# Side-chain choices for a minibinder against LolD

How do you cover a greasy patch of protein surface while satisfying the polar and charged groups scattered around it? That is the problem at this site on LolD, the ATP-binding protein of the bacterial lipoprotein-releasing system. The binder is a helical miniprotein of 92 residues.

Target sequence: MNKLLAAKNIQKSYKSGGKTIHILRGVNIELRKGESQAIIGASGAGKSTFLHLLGALDRPDEGTIILDGSDYQKMSEPELASLRNRRIGFIYQFHHLLPEFSALENVMIPGIIQGGAQIKSPSDLISYIWRIFRPTIKANLFADLRARAENLLAELGLAERTTHRPAKLSGGEQQRVALARALINNPDIVLADEPTGNLDLSTGDKVLEVILQNTVGKGKSLILVTHNPDLAARLGGIHLLKNGILQRQ

Starting binder sequence: PSREEIAIQIALDIGGLTFREVRENREDVERVAKAISDAIDALTMPDEEAERAFENLAREIERAARNGNDRLANFGASMLLYIAAFFRRLRQ

Modelled complex:
């Protein structure tokens, strides 16, 4: 059967002022393909810390994390980086859109990074860049990626907003651009950290519905962390993180 | 959040860096993020200024590579390619 992600006995500590703070004290979670789960808890309970461990942005002090058969503990840093880029989408409370780039251009960034060239030296890079500006090659360098980004934005109700910069977009539209960016590399799992935390309730409800429709509604899996129990109730399962322990509700 | 903060977050989420790598290589990460920010600012400047900003980003990429920060260098290189392609479209 189709476990996508399993985390077992995850422990994480850090030092502050000479004291060790045990933020995660042996937490466990399992997520099946196509499943959504919420993690709730107070501010500072370790929700973002745990999400970052699941997303391979940091390593746990103890325990195991396995994504679709790949054990993070057995992977090198380059292997984890490839896994993050190809398999994991991130959505944050603060969308982190580049203000000078259009919605479309912001969505394309992860695909550009996925296709990144191997660069031997800066001189090679500069020469390579000027070669792509030659008249015979200059068009359509990212044409397939651009087309995918356009289609994704259209699916998210932003077909007429693709050329707008973030300043011209509502907060809800900005978060849908961030969702598109998280989805452009076709990940298996989306990790969302307070994805509606900056939005009013009505807009947040609509954005969450769009997230659900475009993750679990398309067979992808979702873990969402939030302090809001009403938002968590819309997911397939709820876990409370308290005192370093994660308990199913 | 500043453009530097956004660039650093993108490097973490998509560019393959970990929090440890950012902490341990803080100066290189900040230099590359600043150079990315400067290259973006240069998109609306005269061609000479844009070319200098792109060359400065390339130098910071090289420095990161020399310091053993290959993933930071590859992230910077990917961003430079994207910025340069966008620069060309603006000039058409």
């Amino acid at each position: 059967m189709n476990k996508l992600l399993a985390a077992k006995n995850i422990q994480k500590s850090y030092k502050s002022g000479g004291k060790t703070i045990h933020i995660l004290r042996g937490v466990n979670i399992e997520l099946r393909k196509g499943e959504s789960q919420a993690i709730i808890g107070a501010s500072g309970a370790g929700k973002s810390t745990f999400l970052h461990l699941l997303g391979a942005l940091d390593r746990p002090d103890e325990g195991t994390i396995i994504l679709d058969g790949s054990d993070y503990q057995k992977m090198s840093e380059p292997e984890l980086a490839s896994l993050r880029n190809r398999r994991i989408g991130f959505i944050y409370q603060f969308h982190h859109l580049l203000p000078e780039f259009s919605a479309l251009e912001n969505v394309m960034i992860p695909g550009i990074i996925q296709g990144g060239a191997q660069i031997k030296s800066p001189s090679d890079l500069i020469s390579y860049i000027w070669r792509i500006f030659r008249p015979t090659i200059k068009a359509n360098l990212f044409a397939d990626l651009r087309a995918r980004a356009e289609n994704l934005l259209a699916e998210l109700g932003l077909a007429e907003r693709t050329t707008h910069r973030p300043a011209k977009l509502s907060g809800g539209e900005q978060q849908r651009v961030a969702l598109a960016r998280a989805l452009i590399n076709n990940p298996d799992i989306v990790l969302a950290d307070e994805p509606t935390g900056n939005l009013d309730l009505s807009t947040g409800d609509k954005v969450l519905e769009v997230i659900l429709q475009n993750t679990v509604g398309k067979g992808k899996s979702l873990i969402l962390v939030t302090h809001n129990p009403d938002l968590a109730a819309r997911l397939g399962g709820i876990h409370l993180l308290k005192n370093g322990i994660l308990q199913r509700q | 959040p500043s453009r530097e903060e956004i660039a650093i977050q993108i490097a973490l989420d998509i560019g393959g860096l970990t929090f440890r790598e950012v902490r341990e290589n803080r100066e290189d990460v900040e230099r590359v993020a600043k150079a990315i920010s400067d290259a973006i600012d240069a998109l609306t400047m005269p061609d000479e200024e844009a070319e200098r900003a792109f060359e400065n980003l390339a130098r910071e990429i090289e420095r990161a590579a020399r310091n053993g920060n290959d993933r930071l260098a590859n992230f910077g290189a990917s961003m430079l390619l994207y910025i340069a392609a966008f620069f060309r479209r603006l000039r058409q």

Every structure and every change in binding described here comes from prediction, not measurement. Each design makes one substitution in the best design so far and is compared with it.

## I to L at position 10

Changing I to L at position 10 gives a better predicted binder than the start. The starting design has no reliably modelled placement on LolD, whereas L10, in binder helix 1, rests against target L98. The two side chains are equal in size and similarly hydrophobic, so branching or leucine's greater liking for helices may be responsible. L10 is carried forward.

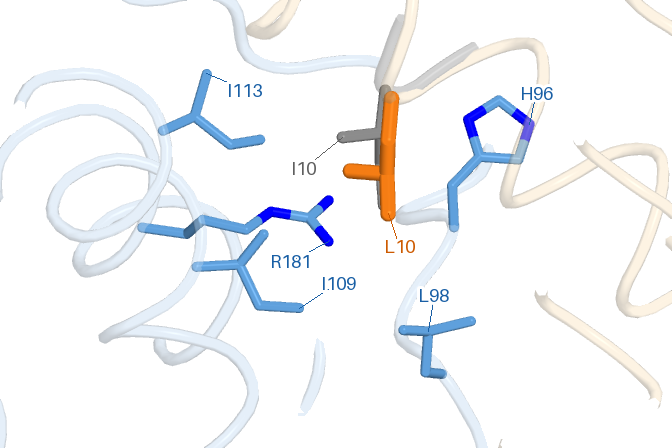
I to L at position 10, with the old side chain in gray, the new one in orange, and target H96, L98, I109, I113 and R181 in blue. In every panel, a dashed line is a polar contact in that particular model; the discussion ignores those that don't recur across predictions.

## R to F at position 88

With R to F at position 88, predicted affinity is lower. R88, in binder helix 5, hydrogen bonds to the backbone of target R134 and I137. Phenylalanine cannot make those bonds, and the modelled complex becomes uncertain, suggesting that they matter in this background. R88 stays.

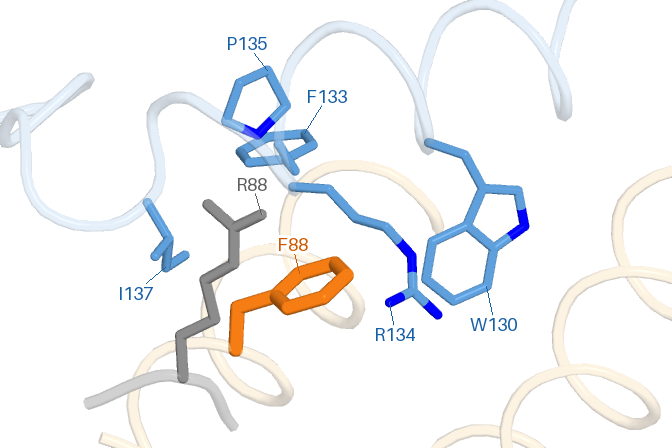
R to F at position 88, with target W130, F133, R134 and I137.

## I to A at position 40

Substituting I to A at position 40 is a predicted loss. I40 reaches from binder helix 3 to target L98 and E100. With alanine the model finds no convincing arrangement, probably because a methyl group is too short to cover that surface. I40 is retained.

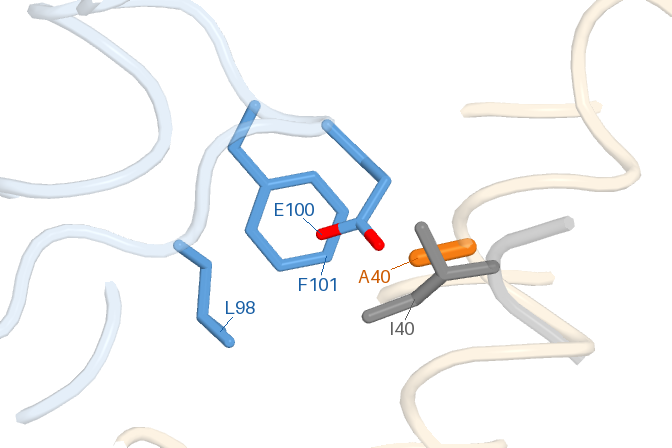
I to A at position 40, beside target L98, E100 and F101.

## D to E at position 13

D to E at position 13 leaves predicted affinity about the same. In binder helix 1, D13 both touches and hydrogen bonds to target Y92, while the longer glutamate only touches it. Elsewhere, binder R89 gains a salt bridge to target E105, binder P1 leaves target H96, and binder R88 loses its bond to target I137. These changes may offset one another, and D13 stays.

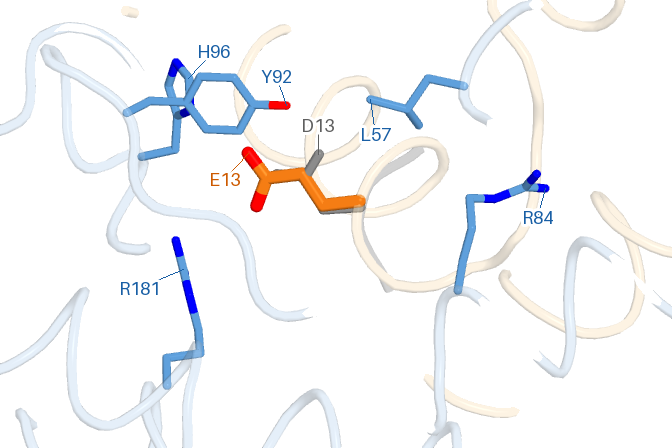
D to E at position 13, with target R84, Y92, H96 and R181.

## L to P at position 12

L to P at position 12 makes a far poorer predicted binder. L12, in binder helix 1, lies against target L57, and its backbone hydrogen bonds to target R84. The proline design cannot be placed with confidence and is dropped. Proline lacks an amide hydrogen and restricts the backbone, so it likely distorts this part of the helix.

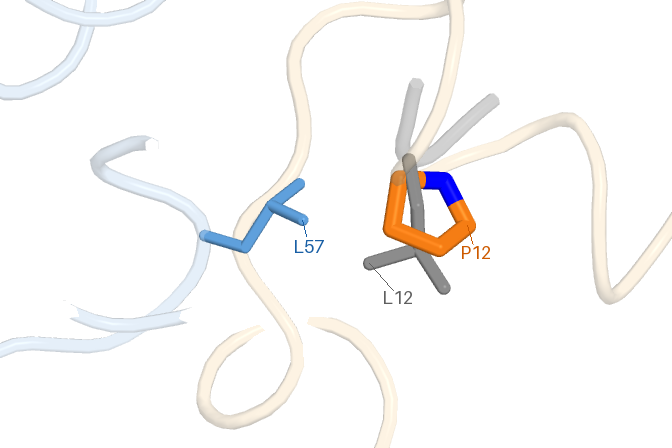
L to P at position 12, next to target L57.

## I to A at position 6

I to A at position 6 brings a large predicted loss. I6, also in binder helix 1, sits against target H96 and L98, and trimming it leaves no dependable binding mode. Its nonpolar bulk appears to hold this end of the helix on the target loop, so I6 remains.

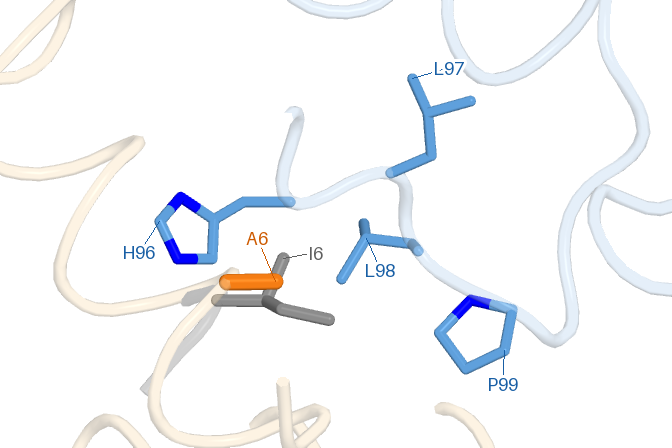
I to A at position 6, with target H96, L97, L98 and P99.

## Q to M at position 9

After Q to M at position 9, predicted binding is essentially unchanged. Q9, in binder helix 1, hydrogen bonds to target Y92 and contacts H96. Methionine gives up the bond but lies against both rings, which looks like an even trade. Q9 is kept.

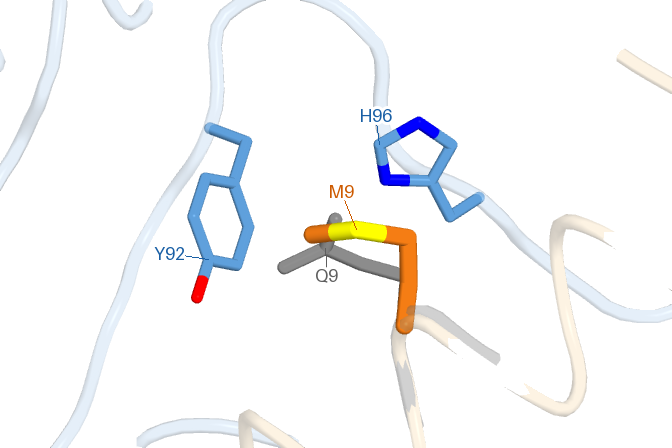
Q to M at position 9, beside target Y92 and H96.

## L to K at position 80

The design with L to K at position 80 is less likely to bind, by the model. L80, in binder helix 5, meets target I129, while the lysine design has no trustworthy placement. Putting a charge against a hydrophobic side chain probably costs hydration without supplying a partner. L80 stays.

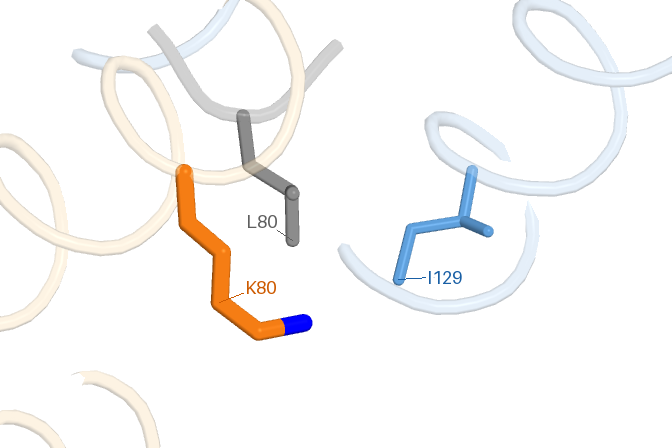
L to K at position 80, next to target I129.

## A to W at position 58

A to W at position 58 lowers predicted affinity. A58, in binder helix 4, already touches target I126, and with tryptophan the model no longer settles on a complex. A gap that a methyl group can span may have no room for an indole ring. The alanine is retained.

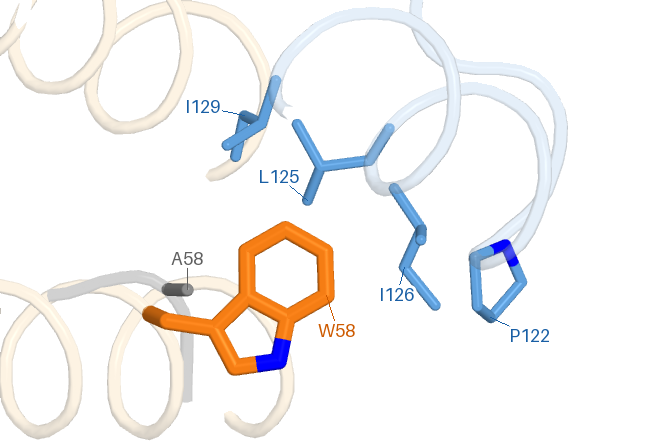
A to W at position 58, with target P122, L125, I126 and I129.

## I to Y at position 14

I to Y at position 14 makes a far better predicted binder. Either residue, at the end of binder helix 1, contacts target P110 and I113 and hydrogen bonds through its backbone to target N85.

The differences lie elsewhere. Binder D13 now touches target F90, binder A84 reaches target I132, and binder D41 is no longer close to the like-charged target E100. Binder L10 and F19 lose their respective contacts with target L98 and D58. The larger ring may fill the space better and reseat the binder, though the contacts alone do not explain so large a gain. Y14 is carried forward.

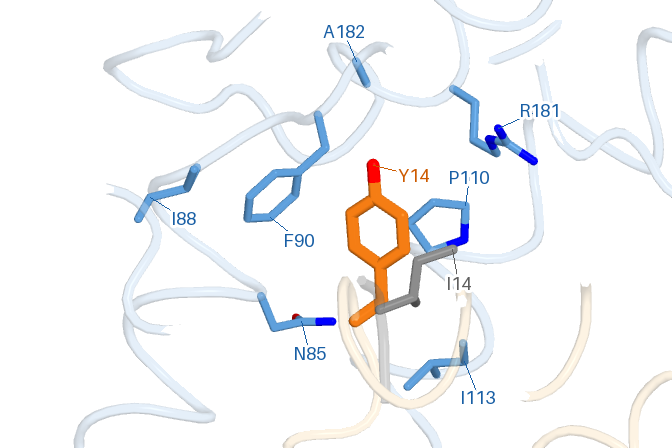
I to Y at position 14, with target N85, F90, P110 and I113.

## R to F at position 88, with Y14 present

In this background, R to F at position 88 is a predicted gain. Binder R88 hydrogen bonds to the backbone of target I132 and R134 and touches P135. F88 instead nestles against target W130, R134 and I137, while binder Y82 loses its packing against target E105.

The same substitution is a predicted loss with isoleucine at binder position 14. Perhaps Y14 secures the binder well enough that trading polar bonds for aromatic packing pays off. F88 joins the best design so far.

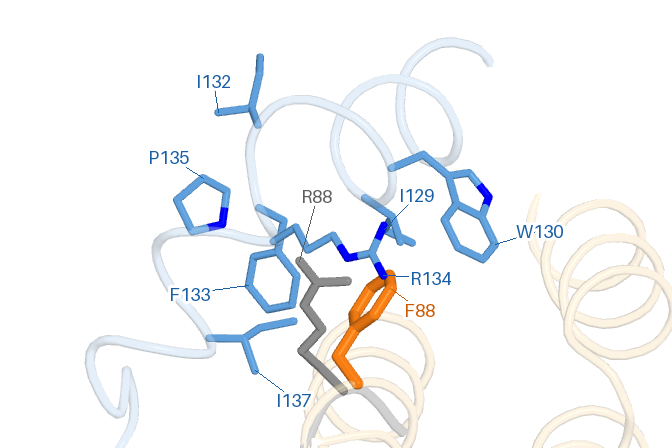
R to F at position 88, with target W130, I132, F133, R134, P135 and I137.

## F to K at position 86

Predicted affinity is higher with F to K at position 86. In binder helix 5, either side chain lies against target F101 and E105, but lysine adds a salt bridge to E105. Binder Y82 also regains its packing against that glutamate. Lysine's methylene chain plausibly stands in for the ring while its tip pairs with the acid. K86 is carried forward.

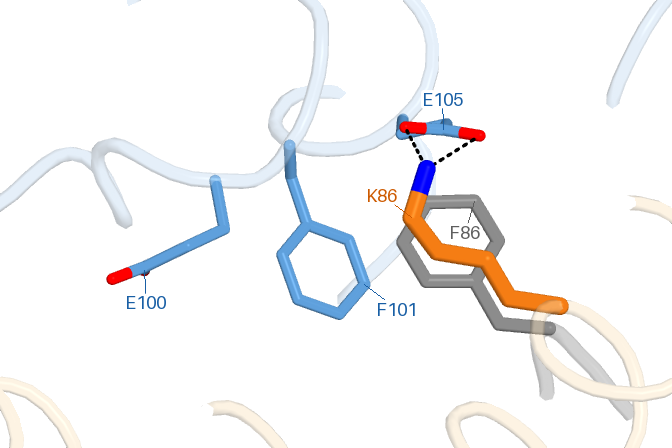
F to K at position 86, beside target E100, F101 and E105.

## Y to L at position 82

Y to L at position 82 gives a comparable predicted binder. Y82, in binder helix 5, spreads across target F101, E105, M108, I109, I112 and F142 and hydrogen bonds to the E105 backbone. Leucine keeps only F101, I109 and I112.

Meanwhile, binder Y14 leaves target I113 and bonds to the backbone of target F90, binder R20 forms a salt bridge with target E77, and binder I40 loses target L98. The new polar interactions may compensate for the smaller footprint. Y82 stays.

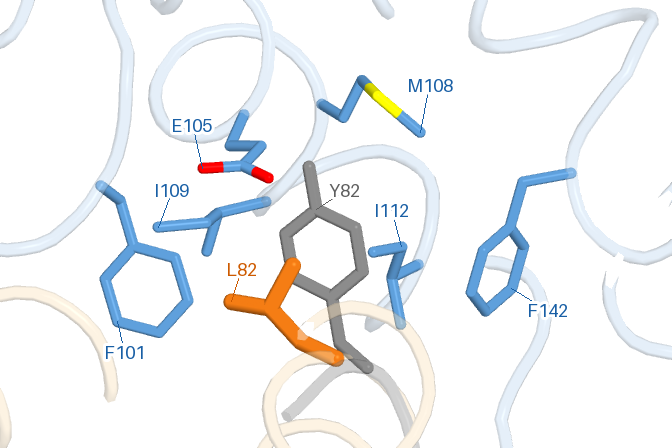
Y to L at position 82, with target F101, E105, M108, I109, I112 and F142.

## Q to R at position 9

Q to R at position 9 produces no clear predicted gain or loss. Like glutamine, arginine hydrogen bonds to target Y92 and lies against Y92 and H96, so the charge seems to add little. Binder L12 and E55 pick up target L57 and I126 respectively, while binder L10 loses target R181. Q9 remains.

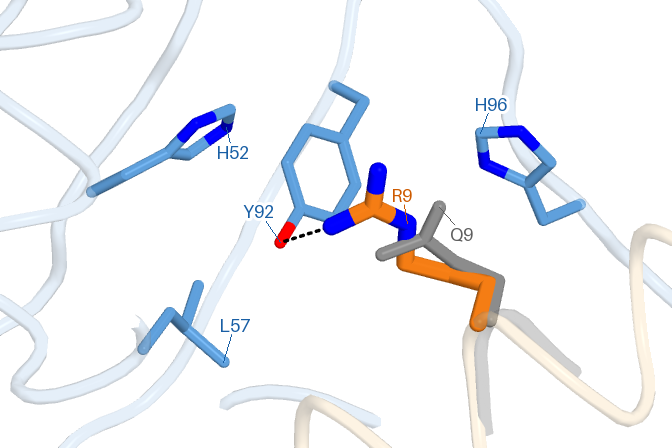
Q to R at position 9, with target H52, L57, Y92 and H96.

## E to H at position 62

With E to H at position 62, the design is about as likely to bind, by the model. E62, in binder helix 4, only grazes target P122 and S123, whereas histidine makes firmer contact with P122. Binder E55 and I61 gain target I126 and I119 respectively, and binder L10 loses target R181. This position may be too peripheral to matter much, and E62 is kept.

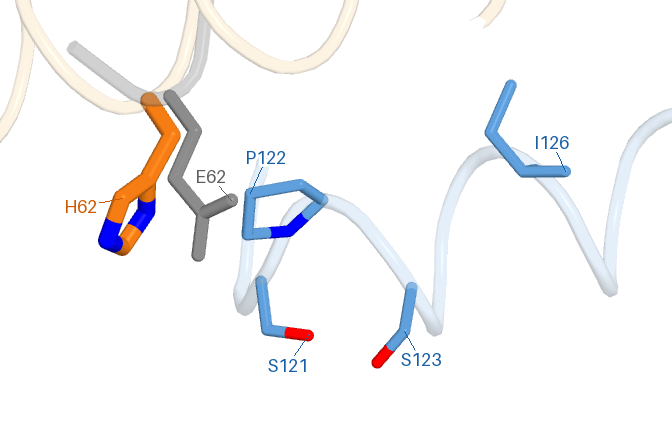
E to H at position 62, near target S121, P122, S123 and I126.

## I to L at position 83

I to L at position 83 yields a poorer predicted binder. I83, in binder helix 5, just brushes target F101, and leucine engages it more fully. Binder Y14 also gains target F90, and binder L81 gains target L141. These added contacts do not explain the loss. I83 stays.

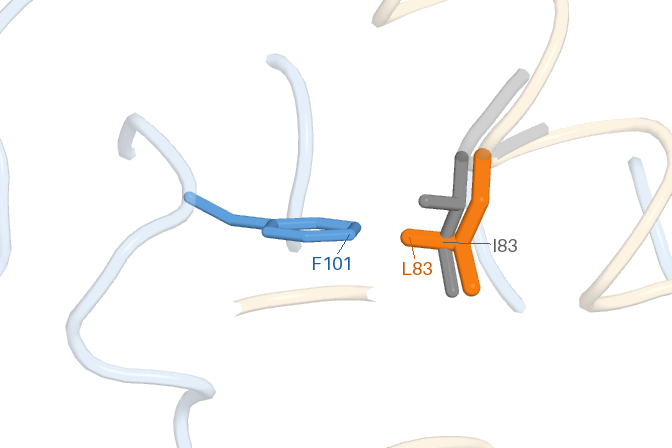
I to L at position 83, next to target F101.

## The best design overall

The best design combines I to L at position 10, I to Y at position 14, F to K at position 86 and R to F at position 88. It is a far better predicted binder than the start, with a confidently modelled interface.

Final binder sequence: PSREEIAIQLALDYGGLTFREVRENREDVERVAKAISDAIDALTMPDEEAERAFENLAREIERAARNGNDRLANFGASMLLYIAAKFFRLRQ

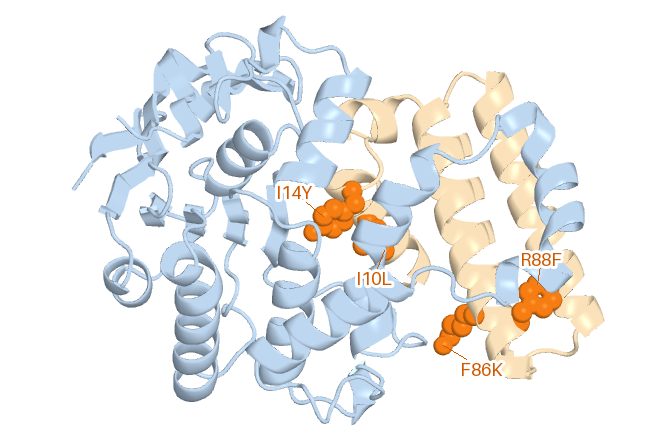
The final complex, with the target in pale blue, the binder in pale orange and side chains that differ from the start as orange spheres.

## What LolD wants from a binder

The predictions favor an interface carried by binder helices 1 and 5. Helix 1 wants nonpolar bulk at position 6 against target H96 to L98, leucine at 10 (finally against target I109 and R181), and especially tyrosine at 14 over target P110 and I113.

In helix 5, they favor a hydrophobe at position 80 against target I129, and lysine at 86, where target E105 offers a counter-charge. With Y14 present, phenylalanine is preferred at 88, ending up against target F133. Binder position 40 does better with isoleucine than alanine, while 9, 13, 62 and 82 tolerate the alternatives tried.

By the model, the things to avoid in the binder are proline at 12, alanine at 6 or 40, a bulky ring at 58, an unpaired charge at 80 and leucine at 83.